A phenylalanine on a loop of the target, a beta/gamma crystallin from Micromonospora, sits amid side chains from a 63-residue minibinder.

Target sequence: MAKNVQDRRGGWRRAKIVGLLAAAATVGTLASATPAFASTGTTTVCSKGNYGSQLVFVNRGGFATFVMPPGKCTSVHFGKYRSERVDVYGYNGAKVFLGYAYINDWKRSTFNTYGSIPGSPYFKLSVS

Starting binder: MNLDDFSEEELIEMIKELLSKFPPEILKLFKGSDQNLANFSKEDLKTYYSYYLKQYEEYKASQ

Co-folded model of the target and the binder:
């Protein structure tokens, strides 16, 4: 995964009006300053079985990642809680609840999903 | 861009507009979740927007 990915492209979107240059101009300065997101960790899900995978952050209005098809990963950056529940779902025709875990928003957490749907889907959480 | 400059209502509209740019095959990746954006805090709306903007940029880069 790239480091603190995101969004490099300020000049192309528009999100209406403001997707231009703001982020690029201050990156070098923020390396020594106190950037707002310096302590925010990344939470990632990677689908390594035969099914799509999704994380749901139940304490954040039900925010859900896209369902990542087999072989794909997605990442989101939250910061606030030292412990927050994340629910894991698998999709292959049917939606299957794989379980949940508590993550620390200030660490890097990766959910890897394995197995098959139908069958025995499961996940493992790695923290680094 | 400084998302702190937008109200919650503006962020919700920005998220809806952003999601409308995805083709249907990408929007299927959204299935299994009916999110009520009015239930999100402003901080979470900012993260939501940033997440989907990143997904959109990755989609465009892959075309």
């Amino acid at each position: 995964m790239a480091k603190n990915v995101q969004d490099r492209r300020g000049g192309w979107r528009r999100a209406k009006i403001v997707g231009l240059l703001a982020a690029a101009a201050t990156v070098g300065t923020l390396a020594s300053a106190t950037p707002a997101f310096a302590s925010t960790g990344t939470t990632t899900v990677c689908s390594k079985g035969n099914y799509g995978s999704q994380l749901v952050f139940v304490n954040r209005g039900g925010f859900a990642t896209f369902v990542m098809p087999p072989g794909k990963c997605t990442s989101v950056h939250f910061g606030k809680y030292r412990s927050e529940r994340v629910d894991v779902y698998g999709y292959n025709g049917a939606k299957v609840f794989l379980g949940y875990a508590y993550i620390n928003d200030w660490k890097r957490s990766t959910f890897n999903t394995y197995g098959s749907i139908p069958g025995s889907p499961y996940f493992k959480l790695s923290v680094s | 861009m400084n998302l702190d400059d937008f109200s919650e209502e503006e962020l919700i509209e920005m998220i809806k507009e952003l999601l409308s740019k995805f083709p249907p095959e990408i929007l299927k990746l959204f299935k299994g979740s009916d999110q009520n954006l009015a239930n999100f805090s402003k901080e979470d709306l900012k993260t939501y927007y940033s997440y989907y903007l990143k997904q959109y940029e990755e989609y465009k880069a892959s075309q």

That residue is target Phe66, and binder Phe22, Ile26, Leu29, Phe30, Tyr52 and Gln55 all touch it. Every structure and binding verdict here comes from computation, not experiment. Each variant is made from the running best, initially the starting binder. Residues belong to the binder unless marked as the target's.

## Variant 1

Q: Judge the variant with valine in place of Met1, tyrosine in place of Glu17 and valine in place of Tyr51: does binding drop?

A: Yes, predicted binding drops sharply, and no reliable pose emerges. Met1 and Glu17 have no steady contacts, but Tyr51, on helix 3, lies against target Phe63, Thr65, Thr74, Ser75 and Val76, hydrogen bonding to target Thr74 and the Phe66 backbone. Its loss is the likeliest cause, though not isolated.

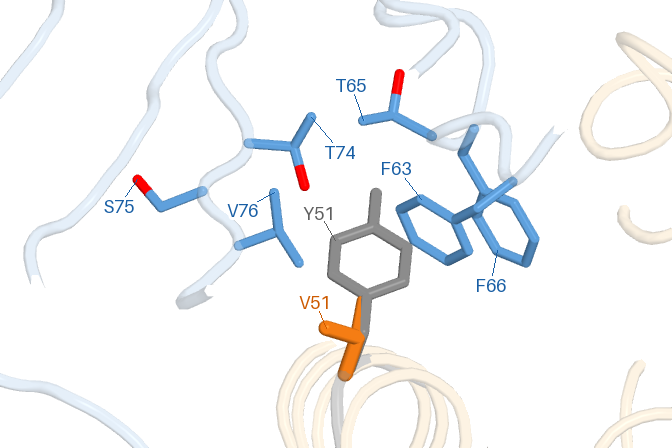
Valine (orange) in place of Tyr51 (gray), overlaid on the earlier pose, with target Phe63, Phe66 and Thr74 (blue). Throughout, dashed lines are the polar contacts of just the one model drawn; some don't hold up in repeat predictions, and the text doesn't count them.

## Variant 2

Q: Does the variant with tyrosine in place of Asp44 outperform the running best at binding?

A: No, it is predicted to underperform badly. Asp44, on helix 3, forms a salt bridge with target Arg60. A bulky, neutral tyrosine cannot pair charges, which may explain why the variant finds no convincing pose.

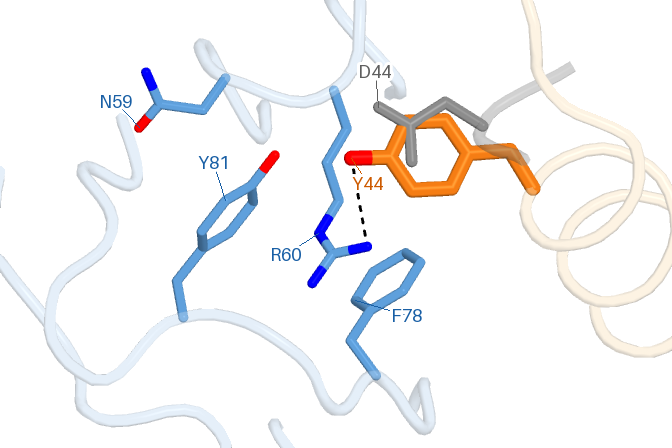
Tyrosine in place of Asp44, with target Arg60 and Phe78.

## Variant 3

Q: Does asparagine in place of Phe40 affect how the binder binds the target?

A: It doesn't appear to change predicted strength. Loop residue Phe40 rests on target Gly61, whereas asparagine only grazes target Arg60 and Gly61. The binder shifts, and new contacts may compensate: Gln35 meets target Gly61 and Gly62, and Asn36 makes a backbone hydrogen bond with target Gly61. The mutation is not kept.

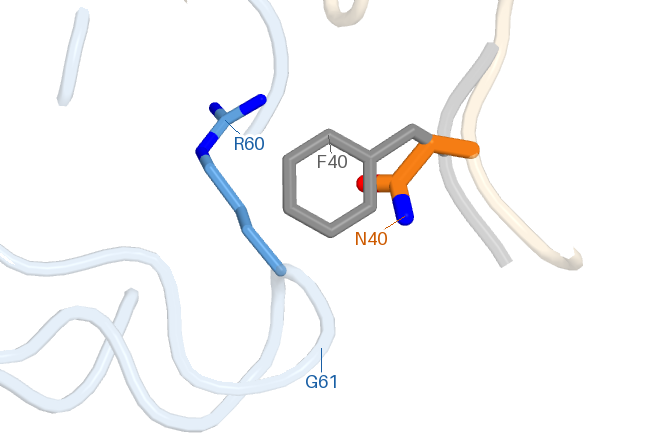
Asparagine in place of Phe40, with target Arg60 and Gly61.

## Variant 4

Q: Give a verdict on asparagine in place of Phe40 plus valine in place of Tyr51: tighter, looser, or same binding?

A: Looser, by prediction, with no dependable pose. Since the asparagine alone is about neutral, suspicion falls on valine, which lacks both the reach and the hydroxyl of Tyr51.

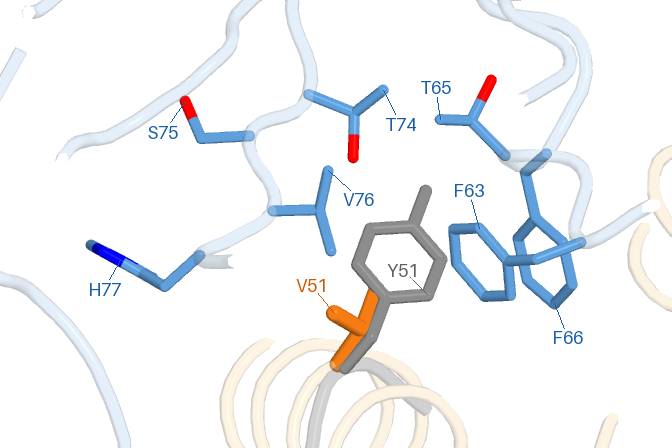
Valine in place of Tyr51, overlaid on the earlier pose, with target Phe63, Thr74 and Val76.

## Variant 5

Q: Could you check whether methionine in place of Tyr49, threonine in place of Lys54 and serine in place of Gln55 give the target a stronger partner?

A: No, a weaker one is predicted, and its placement is uncertain. Of these helix 3 residues, only Gln55 has steady contacts, touching target Phe66 and hydrogen bonding to target Thr74. Serine may be too short for both jobs, although the other mutations could contribute.

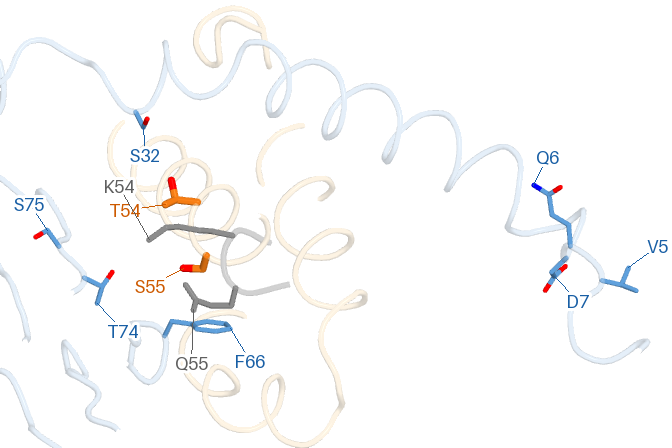
Serine in place of Gln55 and threonine in place of Lys54, with target Phe66 and Thr74.

## Variant 6

Q: Judge the variant with glutamate in place of Leu29, leucine in place of Phe40 and phenylalanine in place of Tyr51: does binding drop?

A: Yes, computed binding drops, and the pose is unresolved. Glutamate brings a charge where Leu29 touches nonpolar target Phe66 and Val67, leucine removes the ring on target Gly61, and phenylalanine lacks the hydroxyl of Tyr51. Any of these could matter.

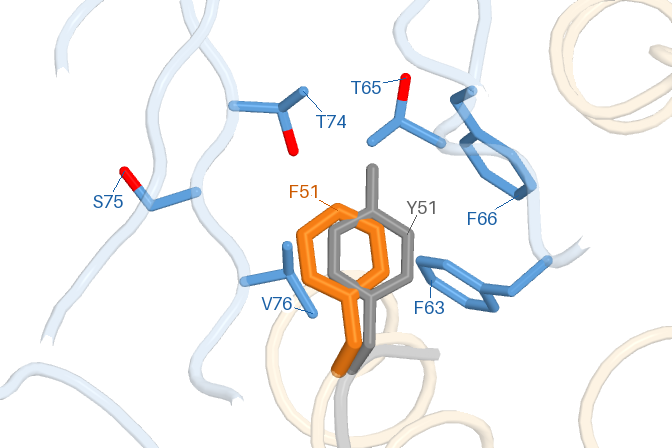
Phenylalanine in place of Tyr51, overlaid on the earlier pose, with target Phe66 and Thr74.

## Variant 7

Q: Does the variant with glycine in place of Leu29 and isoleucine in place of Phe30 outperform the running best?

A: Yes, it is predicted to outperform, and becomes the running best. On helix 2, Gly29 gives up leucine's packing but hydrogen bonds through its backbone to target Gln54. Ile30 keeps target Phe66 and adds target Ala64. The binder shifts, bringing Leu27, Gln35 and Asn36 to target Phe66, Gly62 and Gly61, respectively. Less bulk may let the helix settle better, but neither mutation is tested alone.

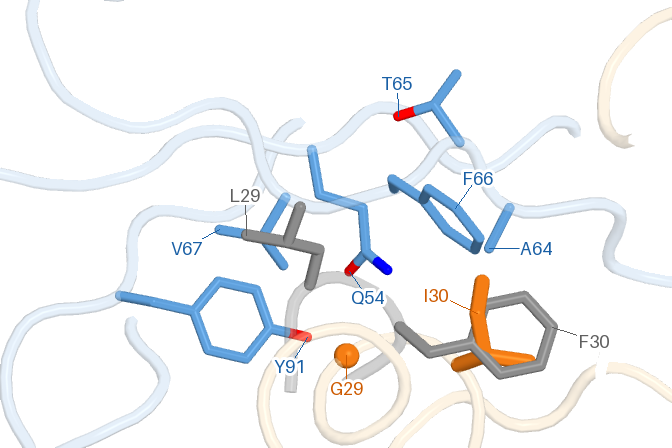
Glycine in place of Leu29 and isoleucine in place of Phe30, with target Gln54, Ala64 and Phe66.

## Variant 8

Q: Do tyrosine in place of Phe22, leucine in place of Gln35 and arginine in place of Tyr51 affect binding?

A: They seem to: predicted binding weakens greatly, leaving no trustworthy pose. Tyrosine adds a hydroxyl near target Phe66, leucine cannot repeat Gln35's hydrogen bond to the target Ala64 backbone, and arginine brings charge to Tyr51's closely packed position. Their effects cannot be separated.

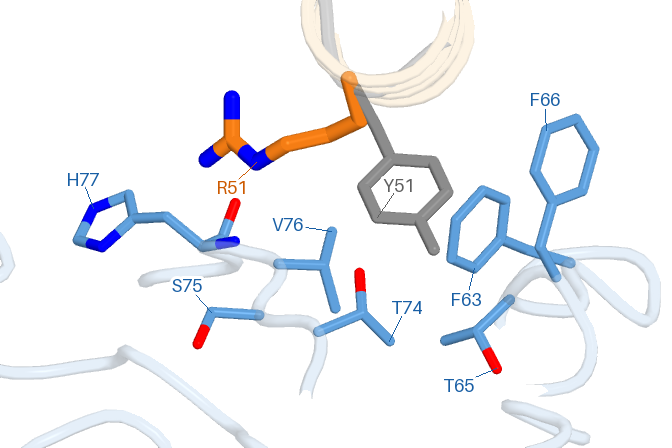
Arginine in place of Tyr51, overlaid on the earlier pose, with target Phe63, Phe66 and Val76.

## Variant 9

Q: Give a verdict on tyrosine in place of Leu19 and methionine in place of Glu58: tighter, looser, or same?

A: Looser, as modelled. Leu19, on helix 1, touches target Phe66 in the running best, while tyrosine has no steady contact. Met58 merely brushes target Val18. The binder moves, parting Leu27 from target Phe66 and Ile30 from target Ala64, so lost packing is a plausible cause.

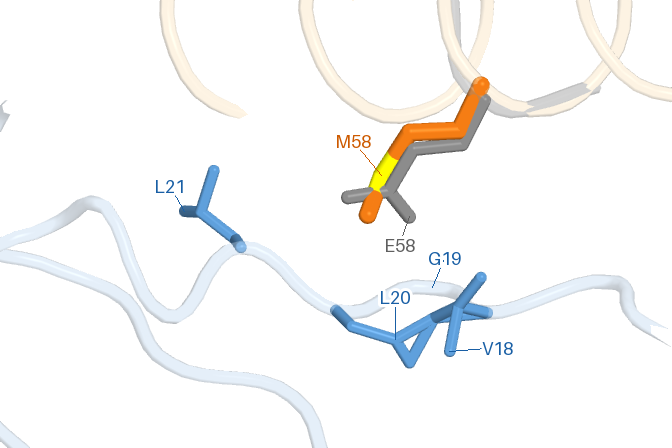
Methionine in place of Glu58, with target Val18.

## Variant 10

Q: Could you check whether tryptophan in place of Ser33 and valine in place of Thr47 give the target a stronger partner?

A: No, an equivalent one is predicted, so neither is kept. Where Ser33 only skims the surface, Trp33 lies on target Gly62 and Phe63 and hydrogen bonds to the target Arg60 backbone. Val47 retains target Phe78. Asp44 gains a salt bridge to target Lys80, but Gly32 and Gln35 lose hydrogen bonds, perhaps cancelling the gains.

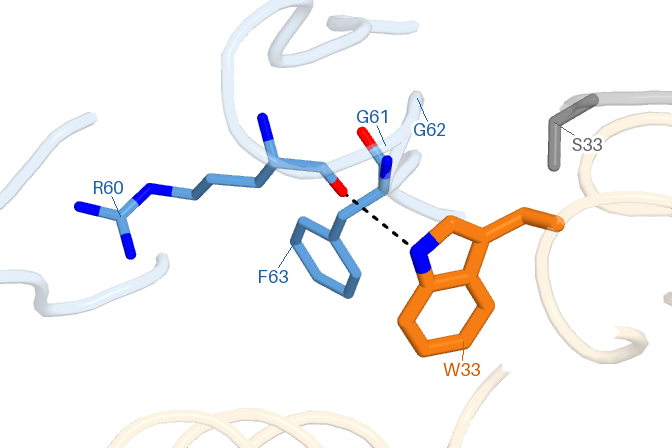
Tryptophan in place of Ser33, with target Arg60, Gly62 and Phe63.

## Variant 11

Q: Judge the variant with glutamine in place of Gly29: does binding drop?

A: No, predicted binding climbs, making this the running best. Gln29 keeps the backbone bond to target Gln54, packs against target Phe66 and Val67, and hydrogen bonds to the latter's backbone. Its long stem and polar tip seem suited to that mixed surface. As the binder shifts, Thr47 bonds to the target His77 backbone, while Leu19 and Leu27 leave target Phe66.

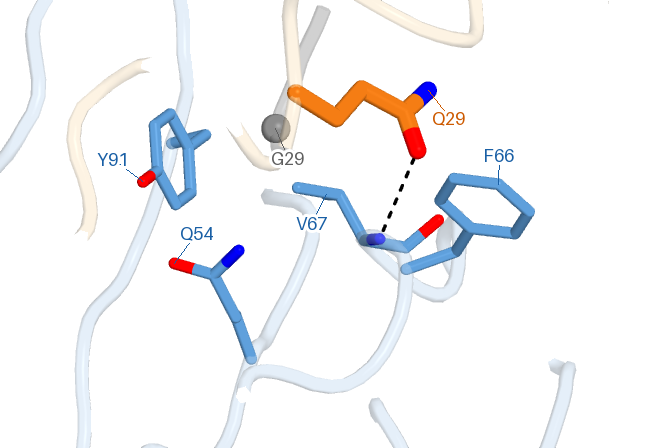
Glutamine in place of Gly29, with target Gln54, Phe66 and Val67.

## Variant 12

Q: Does the variant with leucine in place of Ile26 and tyrosine in place of Gln29 outperform the running best?

A: No, it underperforms by a wide computed margin. Leu26 still touches target Phe66. Tyr29 lies against target Val67 and Tyr91, but loses glutamine's contact with target Phe66 and its bond to the target Val67 backbone. Those losses or the altered shape at position 26 may be responsible.

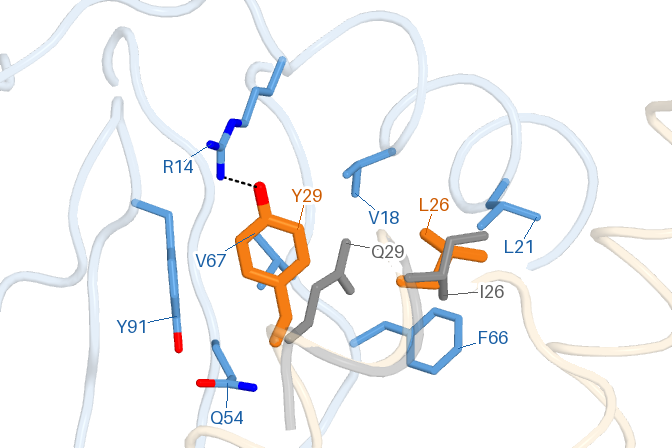
Tyrosine in place of Gln29 and leucine in place of Ile26, with target Phe66, Val67 and Tyr91.

## Variant 13

Q: Does tyrosine in place of Ile30 affect how the binder binds?

A: It seems to: modelled binding weakens sharply. Tyr30 keeps target Phe66 and gains a backbone bond with target Val67, but loses target Ala64. Ile26 and Gln29 come off target Phe66, and Gln29 loses its bond to target Gln54. The larger ring probably displaces its helix 2 neighbours.

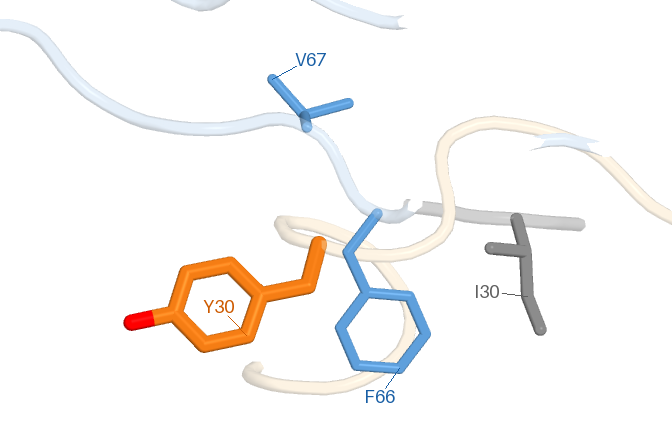
Tyrosine in place of Ile30, with target Phe66 and Val67.

## Variant 14

Q: Give a verdict on isoleucine in place of Gln29, tyrosine in place of Ile30 and valine in place of Gln55: tighter, looser, or same?

A: Much looser, by prediction. Both glutamines' hydrogen bonds vanish. In the altered pose, Ile29 meets target Ile17, Val55 touches target Leu20 and Phe66, and Ile26 again leaves target Phe66. Tyr30 is costly alone, so the others' share is unclear.

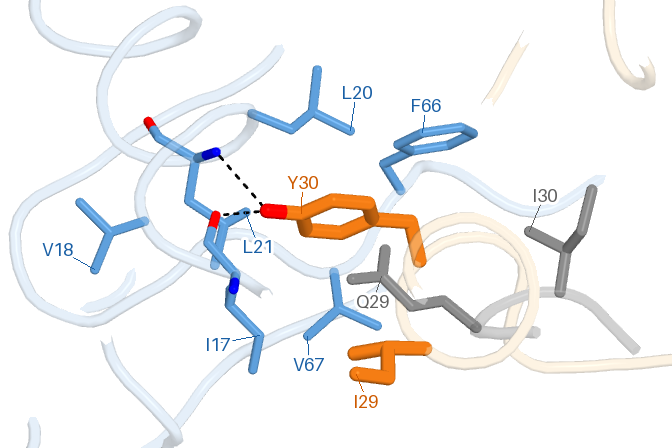
Tyrosine in place of Ile30 and isoleucine in place of Gln29, with target Ile17, Phe66 and Val67.

## Variant 15

Q: Could you check whether glutamate in place of Phe22 and leucine in place of Asp44 give the target a stronger partner?

A: No, a far weaker one is expected, with no settled pose. Glutamate puts charge where a ring meets target Phe66, while leucine removes the charge paired with target Arg60. Both look mismatched, and the second echoes variant 2.

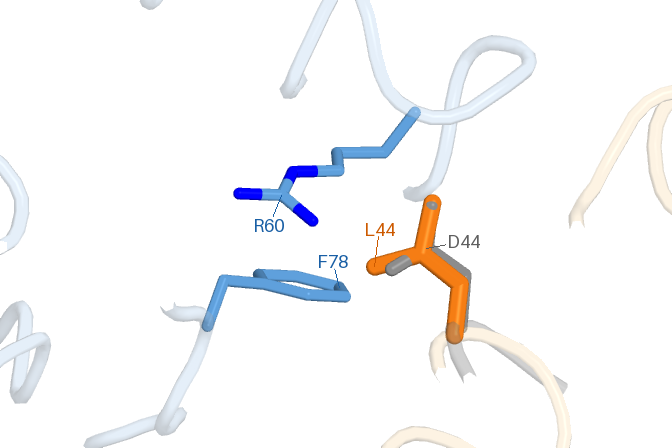
Leucine in place of Asp44, overlaid on the earlier pose, with target Arg60 and Phe78.

## Variant 16

Q: Judge the variant with valine in place of Ile26, asparagine in place of Gln29 and arginine in place of Gln55: does binding drop?

A: Yes, predicted binding drops steeply, and the binder cannot be placed reliably. All three original residues touch target Phe66. Shortening two and making the third larger and charged may spoil the fit around that ring.

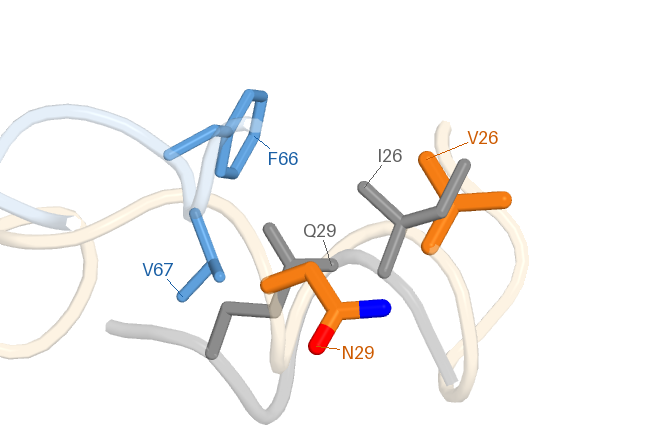
Asparagine in place of Gln29 and valine in place of Ile26, overlaid on the earlier pose, with target Phe66 and Val67.

## Variant 17

Q: Does the variant with serine in place of Gln35, methionine in place of Phe40 and valine in place of Glu58 outperform the running best?

A: Yes, it is predicted to outperform by far, and all three mutations carry forward. Ser35 gives up contact with target Phe63, Met40 keeps target Arg60 and Gly61, and position 58 still has no steady contact. These local changes do not explain the gain, but repositioning might: Gln29 reaches target Tyr91, Tyr51 packs against target Phe66, and Tyr52 bonds to the target Thr65 backbone. Meanwhile, Gln29 loses target Phe66 and its bond to target Val67, and Ile30 leaves target Ala64.

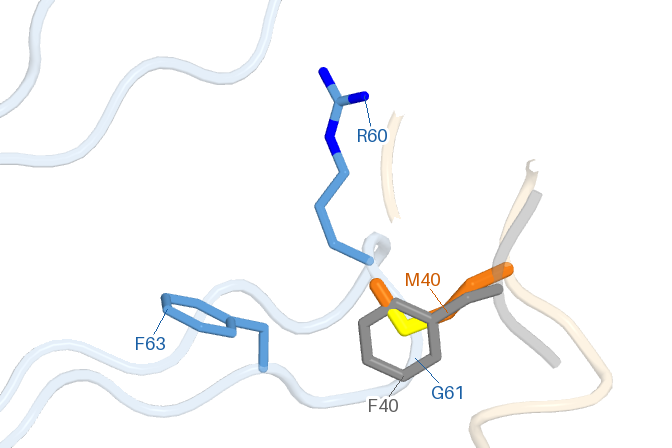
Methionine in place of Phe40, with target Arg60, Gly61 and Phe63.

## Variant 18

Q: Does phenylalanine in place of Tyr51 affect binding?

A: It seems to: computed binding weakens greatly. The ring keeps most of its packing, but the hydrogen bonds to target Thr74 and the Phe66 backbone disappear, and the pose shifts. Only the hydroxyl is removed, which strongly suggests that it helps anchor the binder.

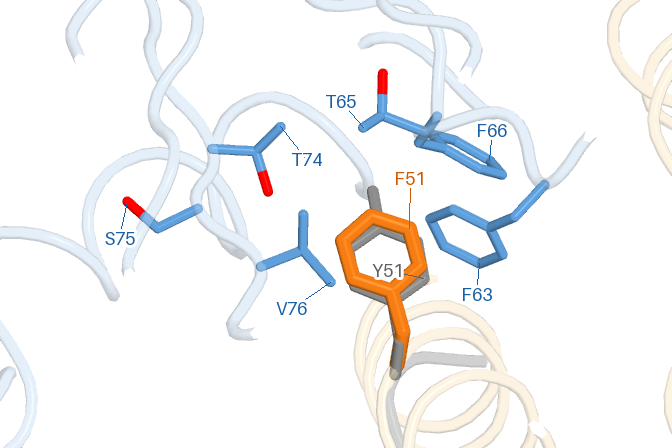
Phenylalanine in place of Tyr51, with target Phe63, Phe66 and Thr74.

## Variant 19

Q: Give a verdict on methionine in place of Phe22: tighter, looser, or same?

A: Far looser, as modelled. Methionine still touches target Phe66 from its loop, but the binder moves, trading the three contacts gained in variant 17 for others. A rigid ring may brace target Phe66 better than a flexible chain does.

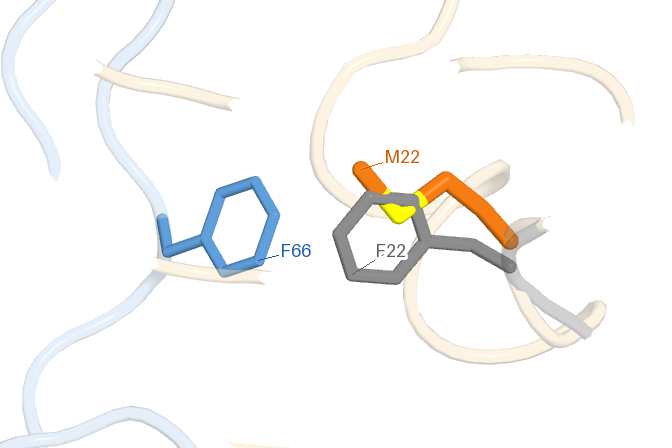
Methionine in place of Phe22, with target Phe66.

## What the target wants

Variant 17 is the best overall, with a confidently modelled interface and far better predicted binding than the start. It carries the new residues Gln29, Ile30, Ser35, Met40 and Val58.

Final binder: MNLDDFSEEELIEMIKELLSKFPPEILKQIKGSDSNLANMSKEDLKTYYSYYLKQYEVYKASQ

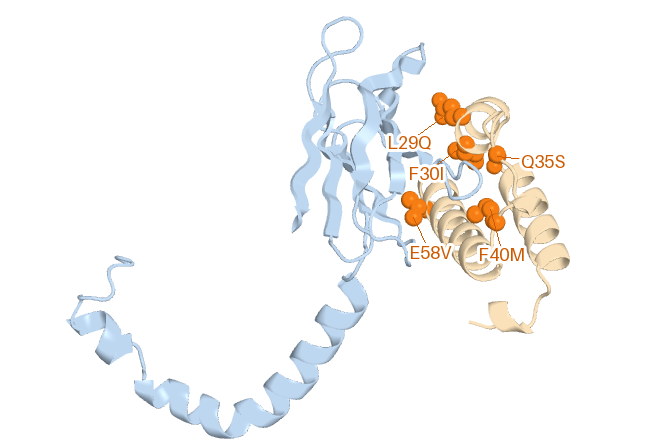
The final complex, with the target pale blue, the binder pale orange and side chains that differ from the start as orange spheres.

The predictions favor surrounding target Phe66 with Phe22, Ile26, Ile30, Tyr51, Tyr52 and Gln55. Single mutations give the clearest preferences: phenylalanine over methionine at 22, glutamine over glycine at 29, compact isoleucine over tyrosine at 30, aspartate at 44 facing target Arg60, and tyrosine with its hydroxyl at 51.

Support for Ile26, Met40 and hydrogen-bonding Gln55 is less direct, resting on combined mutations. Tyr48 and Tyr52 lie against target Phe63 but are never varied, while position 40 tolerates asparagine and position 47, against target Phe78, seems to accept valine.

The predictions argue against removing the Tyr51 hydroxyl, breaking the Asp44 salt bridge or crowding helix 2 with large rings, and more tentatively against placing charges beside target Phe66.